Mutational analysis of a minibinder against a phage tail assembly chaperone

The starting design is a 63-residue minibinder with three helices, modelled against a tail assembly chaperone from an unclassified member of the Caudoviricetes. Its first and third helices lie against a largely helical surface of the target. All structures and binding outcomes described here come from computation rather than measurement.

Target sequence, possibly one domain of the protein: MSVNDQPFVPIVLKSTKTEDGTAVEVEMEPVFELDGDLYQIPAKPSAGLALGYLEKQSTLGADAAVYWMMVEMLGAEGFEALRDHPDLEREQMDAIISHIEKKVLGAVPGGKSRGSARHKIKAR

Starting design: MPLPFGLRLVSVLQDIGYYLGRDEELYREAMREFEELIREMRRAGVPEEDIRFAYRLLRVWQQ

Predicted structure:
């Protein structure tokens, strides 16, 4: 099979929880609690989501990209709960946004996973 | 900002966050790389709004 030269192969994300047609559970992590309800985001967002965020920033600007990312990560209901909370302090919202943003953009390959990329494997 | 700049930005930010507190020389080099990327973006005509976005992201990785 000579198609091995394709540099881009779709990646299928799988949970190991169930196989019998029920919804596959995605690993989730908590980000905030509101009135006793725990709100969670994907613990390992896709690189595709990260690229989508950068594309939205490129085409629509930073504020629209943040809004899009928050809805994708929290879901519409989770974001609306946060947006509509009358006592949400700016600092709390900024902290939540920053946490989610770092997690999303951390899905882009590079950095720590290429720890010596700038050194080109200088084993000296 | 154009996507190639955005991808480079994230790569440099990941290095900054990783070396911070682990390797001062590599951290300083990553910071120089960040500042050079900013200069490249300005030369390419990237709007100041996008430059502010890059610096906001820098603060996120420096936490």
């Amino acid at each position: 099979m000579s198609v091995n030269d394709q540099p881009f192969v779709p990646i299928v994300l799988k949970s190991t929880k169930t196989e019998d047609g029920t919804a596959v559970e995605v690993e989730m992590e908590p980000v905030f609690e509101l009135d006793g309800d725990l709100y969670q985001i994907p613990a390992k967002p896709s690189a595709g989501l990260a690229l989508g965020y950068l594309e939205k920033q490129s085409t629509l600007g930073a504020d629209a990209a943040v809004y899009w990312m928050m809805v994708e990560m929290l879901g519409a209901e989770g974001f609306e709960a946060l947006r509509d909370h009358p006592d949400l302090e700016r600092e709390q919202m900024d902290a939540i946004i920053s946490h989610i943003e770092k997690k999303v953009l951390g899905a882009v390959p590079g950095g720590k996973s290429r720890g010596s990329a700038r050194h080109k494997i200088k084993a000296r | 900002m154009p996507l190639p700049f955005g991808l480079r930005l994230v790569s440099v930010l990941q290095d900054i966050g990783y070396y911070l507190g682990r390797d001062e020389e590599l951290y300083r080099e990553a910071m120089r790389e960040f500042e050079e990327l900013i200069r490249e973006m300005r030369r390419a005509g990237v709007p100041e709004e996008d430059i502010r976005f890059a610096y906001r992201l820098l603060r996120v990785w420096q936490q």

In the binder's first helix, Leu3, Leu7 and Val10 gather around target Leu54, while Gln14 hydrogen bonds to the target backbone. In its third helix, Phe53, Leu57, Val60 and Trp61 form a nonpolar face, the last three resting along the target helix that carries Lys102 and Leu105. Hydrogen bonds and salt bridges surround these contacts. Each variant is made from, and compared with, the best design so far, called the parent sequence.

D15T+E33M replaces two acidic binder residues, in the first and second helices, that both form salt bridges with target Arg118. The pair is predicted to impair binding severely. No reliable pose emerges. Loss of charge pairing with the arginine is a plausible cause, although the two mutations cannot be separated.

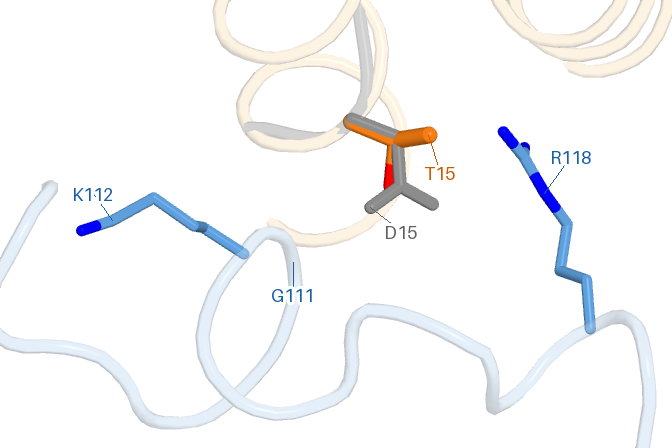
D15T overlaid on the parent pose near target Gly111, Lys112 and Arg118, with the old side chain gray, the new one orange and target residues blue. Each close-up shows one of several predicted models, with close polar atoms joined by dashes; some don't hold up in repeat predictions, and the text doesn't count them.

M1P changes the binder's N-terminal residue, which makes backbone hydrogen bonds with target Gln57 and Ser58. This mutation is predicted to impair binding greatly, and the binder cannot be placed with confidence. The terminus may need methionine's flexible side chain to settle against the target.

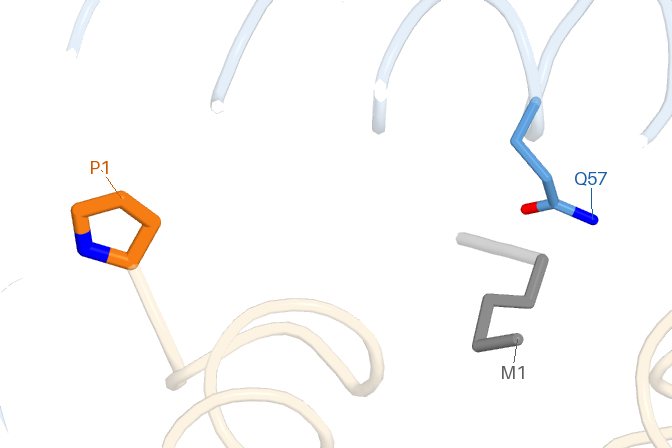
M1P overlaid on the parent pose beside target Gln57.

P4E+D50N alters binder Pro4, a first-helix residue without a lasting target contact, and Asp50 of the third helix, which hydrogen bonds to target Gln57. Predicted binding is much impaired, with no dependable pose. Asparagine may accept that bond less well than a carboxylate, but replacing the proline could also matter.

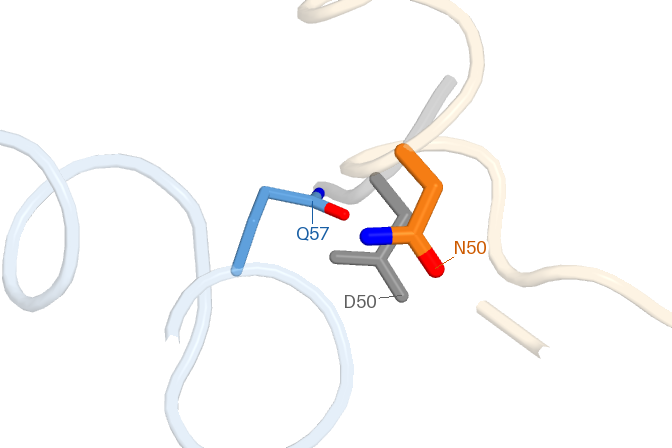
D50N beside target Gln57.

D15R reverses the charge of binder Asp15, which lies against target Arg118 in a salt bridge. The reversal is predicted to impair binding sharply. The pose is uncertain, but together with the threonine variant, the result suggests that this parent sequence benefits from an acid near Arg118.

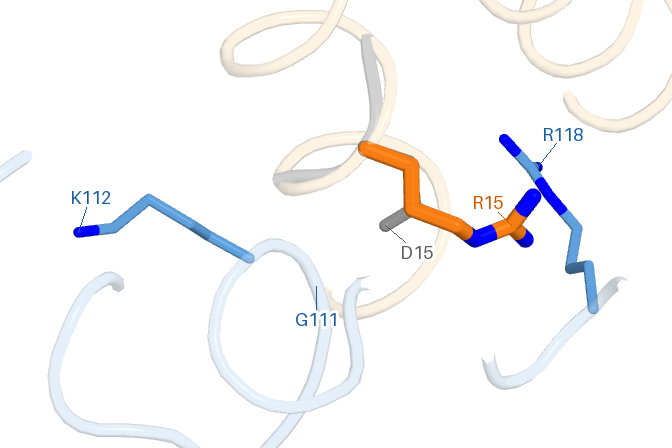
D15R overlaid on the parent pose near target Gly111, Lys112 and Arg118.

Y19F+R56M removes the hydroxyl of binder Tyr19, which rests on target Arg118, and the charge of binder Arg56, which pairs with target Glu101. A large impairment of binding is predicted, and no clear pose results. The lost salt bridge is a likely contributor, though a role for the hydroxyl cannot be excluded.

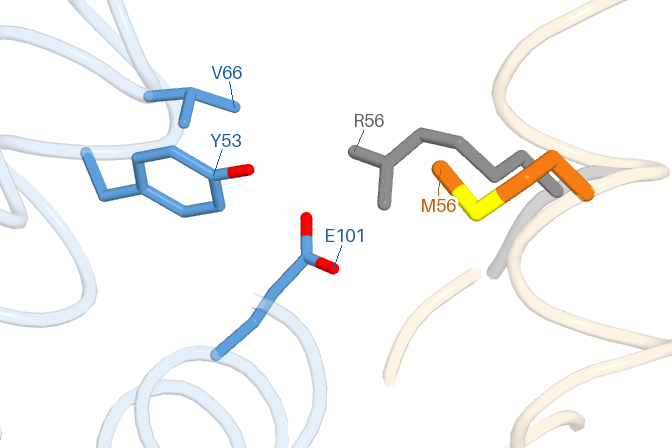
R56M overlaid on the parent pose among target Tyr53, Val66 and Glu101.

E49S puts a small, neutral residue in place of binder Glu49, a third-helix position with no persistent target contact. The mutation is predicted to improve binding and joins the parent sequence. Ser49 makes no persistent contact either, so direct interactions do not explain the gain.

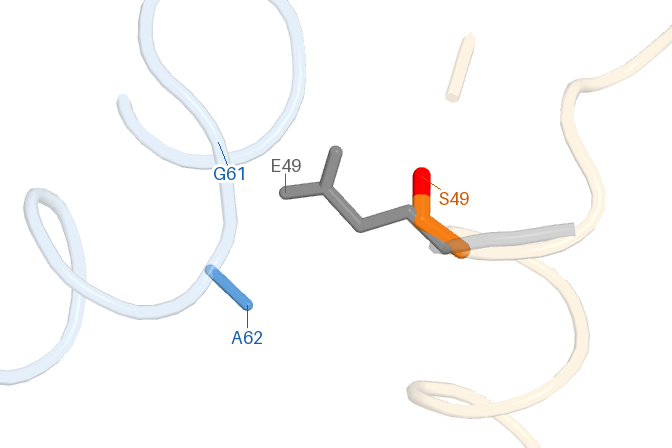
E49S with target Gly61 and Ala62.

V10A+Q14L changes two residues in the binder's first helix: Val10 nestles among target Leu54, Leu105 and Val108, and Gln14 hydrogen bonds to the backbone of target Leu105. Together they are predicted to impair binding heavily, leaving the pose unresolved. Alanine fills less space and leucine has no side-chain amide, so either lost packing or a lost hydrogen bond could be responsible.

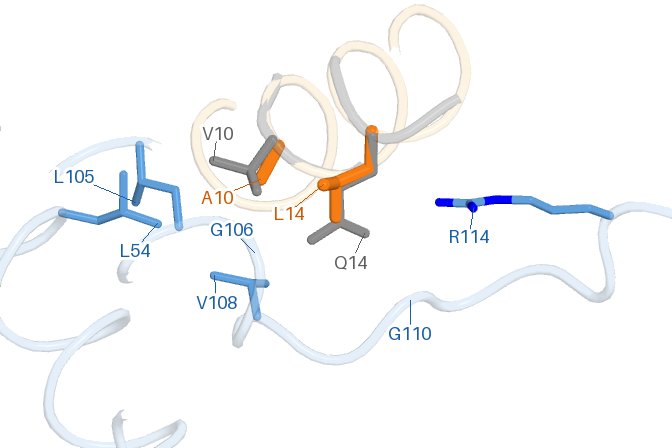
V10A+Q14L overlaid on the parent pose near target Leu54, Leu105, Val108 and Arg114.

V12I+W61F enlarges binder Val12, a first-helix residue with no regular target contact, and shrinks binder Trp61, which lies on target Lys102 and Leu105. This variant is predicted to improve binding, and both mutations are carried forward alongside E49S. Phe61 keeps the same partners, Ile12 still has no regular contact, and binder Leu7 loses its packing against target Leu54. The smaller ring may fit better, or isoleucine may favor the binder's helix, but neither mutation can be credited alone.

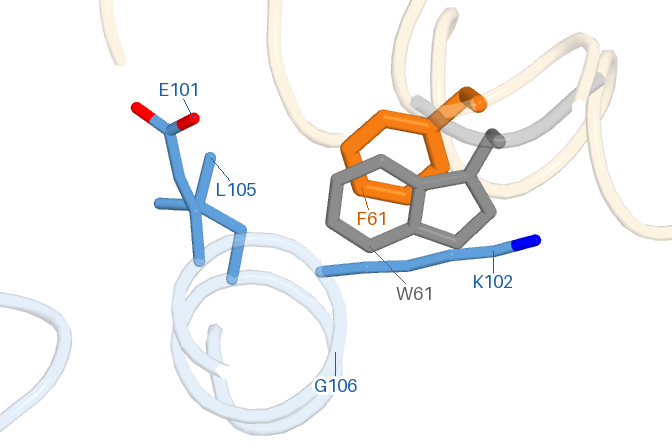
W61F with target Glu101, Lys102, Leu105 and Gly106.

G6A+L20I adds a methyl group to binder Gly6, which only grazes target Leu54 from the first helix, and reshapes binder Leu20, a loop residue lacking a stable contact. Predicted binding is essentially unchanged, and the parent sequence is retained. Ala6 now packs against Leu54, without an evident net benefit.

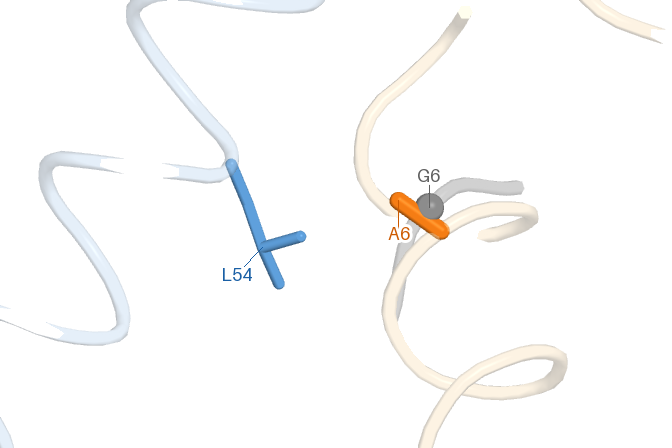
G6A, from G6A+L20I, beside target Leu54.

G6A alone replaces the same glycine at the edge of target Leu54. It too is predicted to leave binding about the same and is not kept. Ala6 again rests on the leucine, suggesting that a methyl group fits here but adds little, and that L20I was not masking a gain.

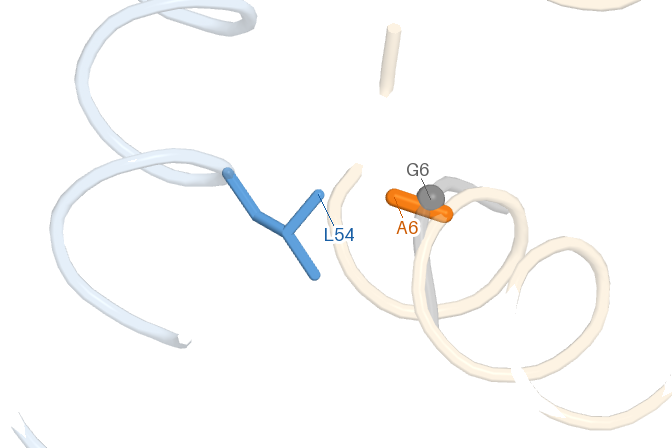
The single mutation G6A beside target Leu54.

M1T+Q63W alters both ends of the binder, where Met1 makes backbone hydrogen bonds with target Gln57 and Ser58, and Gln63 makes one with target Lys102. The combination is predicted to impair binding strongly and yields no trustworthy pose. A branched threonine or a bulky tryptophan might disturb these terminal bonds, but their separate effects are unknown.

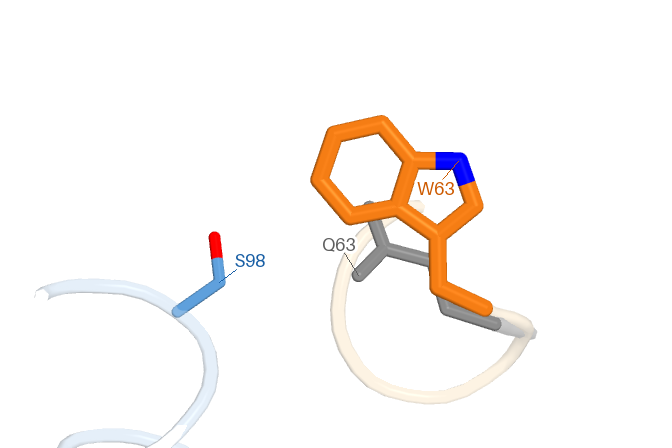
Q63W overlaid on the parent pose near target Ser98.

L7P+E33A replaces binder Leu7, now only brushing target Leu51, Leu54 and Val108, and binder Glu33, whose salt bridge in this parent sequence is with target Lys122. Binding is predicted to be severely impaired, and the binder's placement is uncertain. Proline may distort the first helix and remove support supplied by leucine, while alanine cannot form the salt bridge.

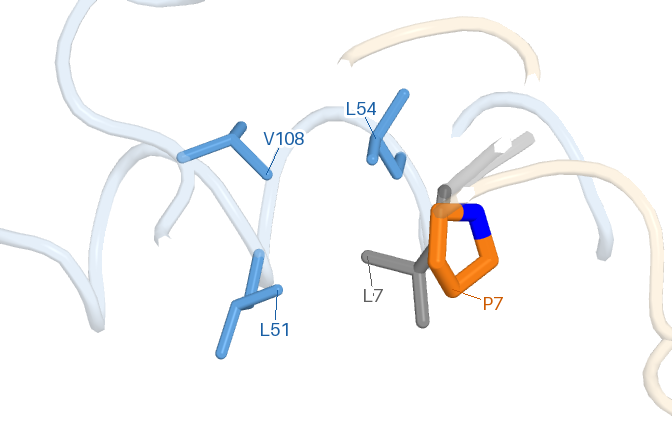
L7P overlaid on the parent pose among target Leu51, Leu54 and Val108.

M1Y introduces an aromatic side chain at binder Met1, the site of the backbone hydrogen bonds with target Gln57 and Ser58. This single mutation is predicted to impair binding greatly. No convincing pose is found, which suggests that the side chain matters even though the modelled bonds involve the backbone.

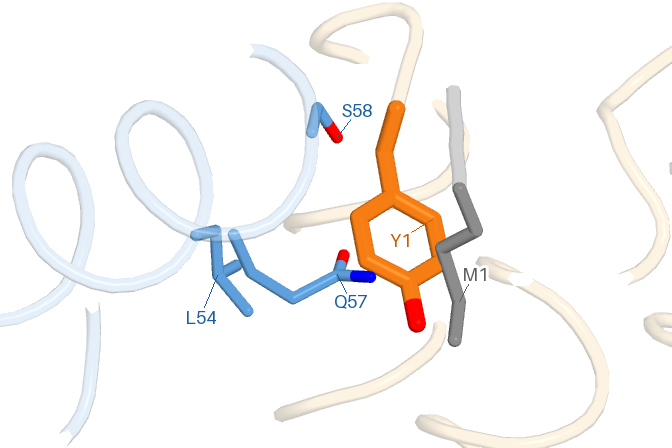
M1Y with target Leu54, Gln57 and Ser58.

Q14L+D50Q changes binder Gln14, which now hydrogen bonds to the backbone of target Leu105, Val108 and Gly111, and binder Asp50, the partner of target Gln57. The predicted result is a major impairment of binding, without a well-defined pose. Leucine cannot satisfy the backbone groups where the target helix gives way to a loop, and glutamine lacks aspartate's charge and short reach. Both explanations are plausible, since neither position is varied alone.

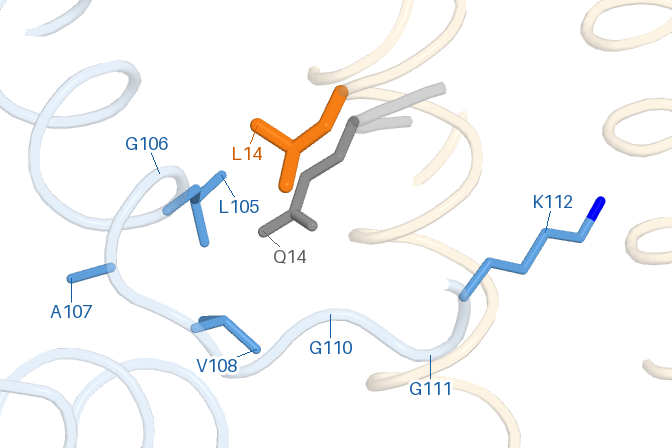
Q14L beside the target segment from Leu105 to Lys112.

L7M substitutes an unbranched side chain for binder Leu7, which lightly touches target Leu51, Leu54 and Val108. It is predicted to impair binding by a wide margin. Met7 nevertheless packs against Leu51 and Val108, so the contacts do not account for the loss. Leucine's shape may help to position the binder's first helix.

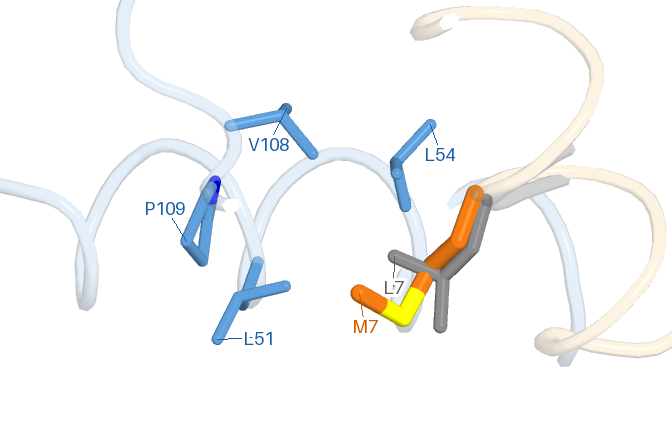
L7M with target Leu51, Leu54, Val108 and Pro109.

V10E places a charge at binder Val10, which sits against target Leu54, Leu105 and Val108. Predicted binding is badly impaired. The binder shifts, Glu10 retains only Leu105, and binder Gln14 comes to rest on target Gly106. The likely cause is the cost of burying a carboxylate in a nonpolar patch.

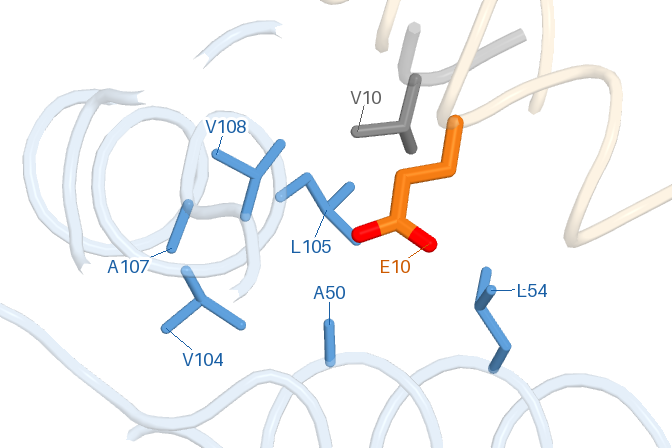
V10E among target Leu54, Val104, Leu105 and Val108.

M1F exchanges binder Met1, with its backbone bonds to target Gln57 and Ser58, for phenylalanine. The mutation is predicted to impair binding, though less drastically than the other replacements here. Phe1 keeps both bonds and adds packing against Gln57, but binder Phe53 loses its contact with target Tyr53. As the other N-terminal variants also suggest, this corner of the interface may accommodate a flexible methionine better than rigid or branched residues.

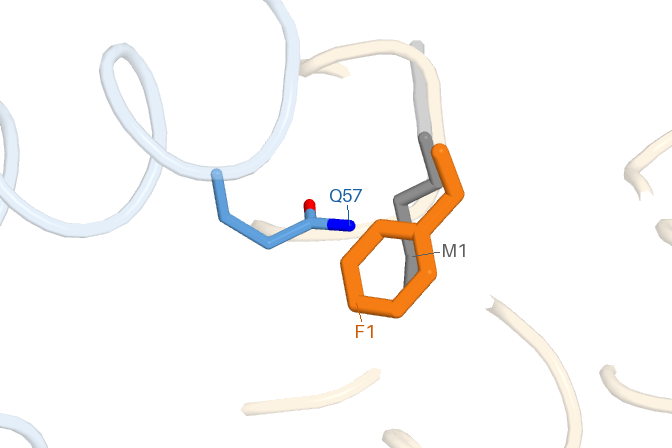
M1F beside target Gln57.

F53Y+Q63T adds a hydroxyl to binder Phe53, which lies against target Tyr53, Gln57 and Ala62, and shortens binder Gln63, which has a backbone hydrogen bond with target Lys102. Little change in binding is predicted, so the parent sequence stands. The new tyrosine hydrogen bonds to target Tyr53 and keeps the other two contacts, while Thr63 only skims Lys102. The effects may cancel, or both may be small.

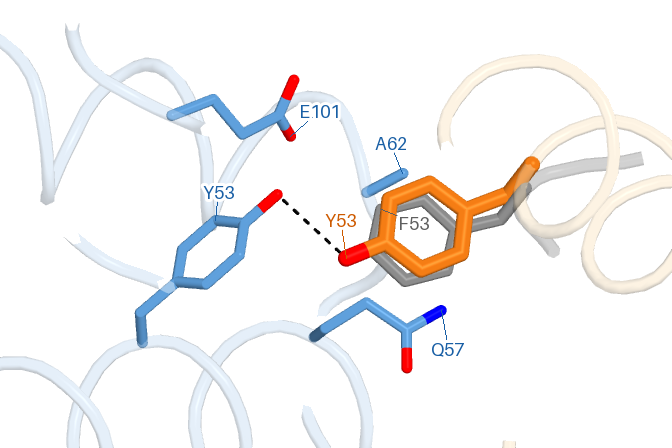
Binder mutation F53Y with target Tyr53, Gln57, Ala62 and Glu101.

The best design overall carries V12I+E49S+W61F, which together are predicted to improve binding greatly over the starting design. Its interface is modelled with confidence.

Final design: MPLPFGLRLVSILQDIGYYLGRDEELYREAMREFEELIREMRRAGVPESDIRFAYRLLRVFQQ

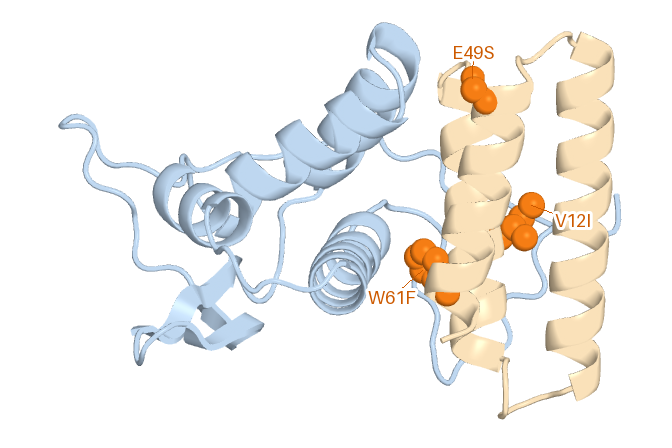
The final complex, with the target pale blue, the binder pale orange and the side chains that differ from the start as orange spheres.

The predictions favor a binder that covers target Leu54, Leu105 and Val108 with nonpolar side chains, supplied by Leu3 and Val10 in the first helix, with leucine retained at position 7. The binder's third helix extends this surface with an aromatic residue at 53, aliphatic residues at 57 and 60, and an aromatic residue at 61. Phenylalanine at 61 is favored in combination with Ile12, and serine is preferred to glutamate at 49, although neither position 12 nor 49 holds a steady target contact.

Around this core, the favored binder keeps Met1 and Asp50 at target Gln57, the Gln14 amide against the target backbone, Arg56 opposite target Glu101, and Glu33 opposite target Lys122. Binder Tyr18 rests on target Arg114, and binder Gln63 bonds to target Lys102. Support for most of these polar contacts comes only from paired mutations or the modelled structure. The predictions argue against a buried acid at binder position 10, methionine or proline at 7, and rigid or branched replacements for Met1. They also disfavor arginine at 15, at least in the starting design, where that position faces target Arg118. Extra contacts alone, as at binder positions 1, 6 and 7, are not enough to improve predicted binding.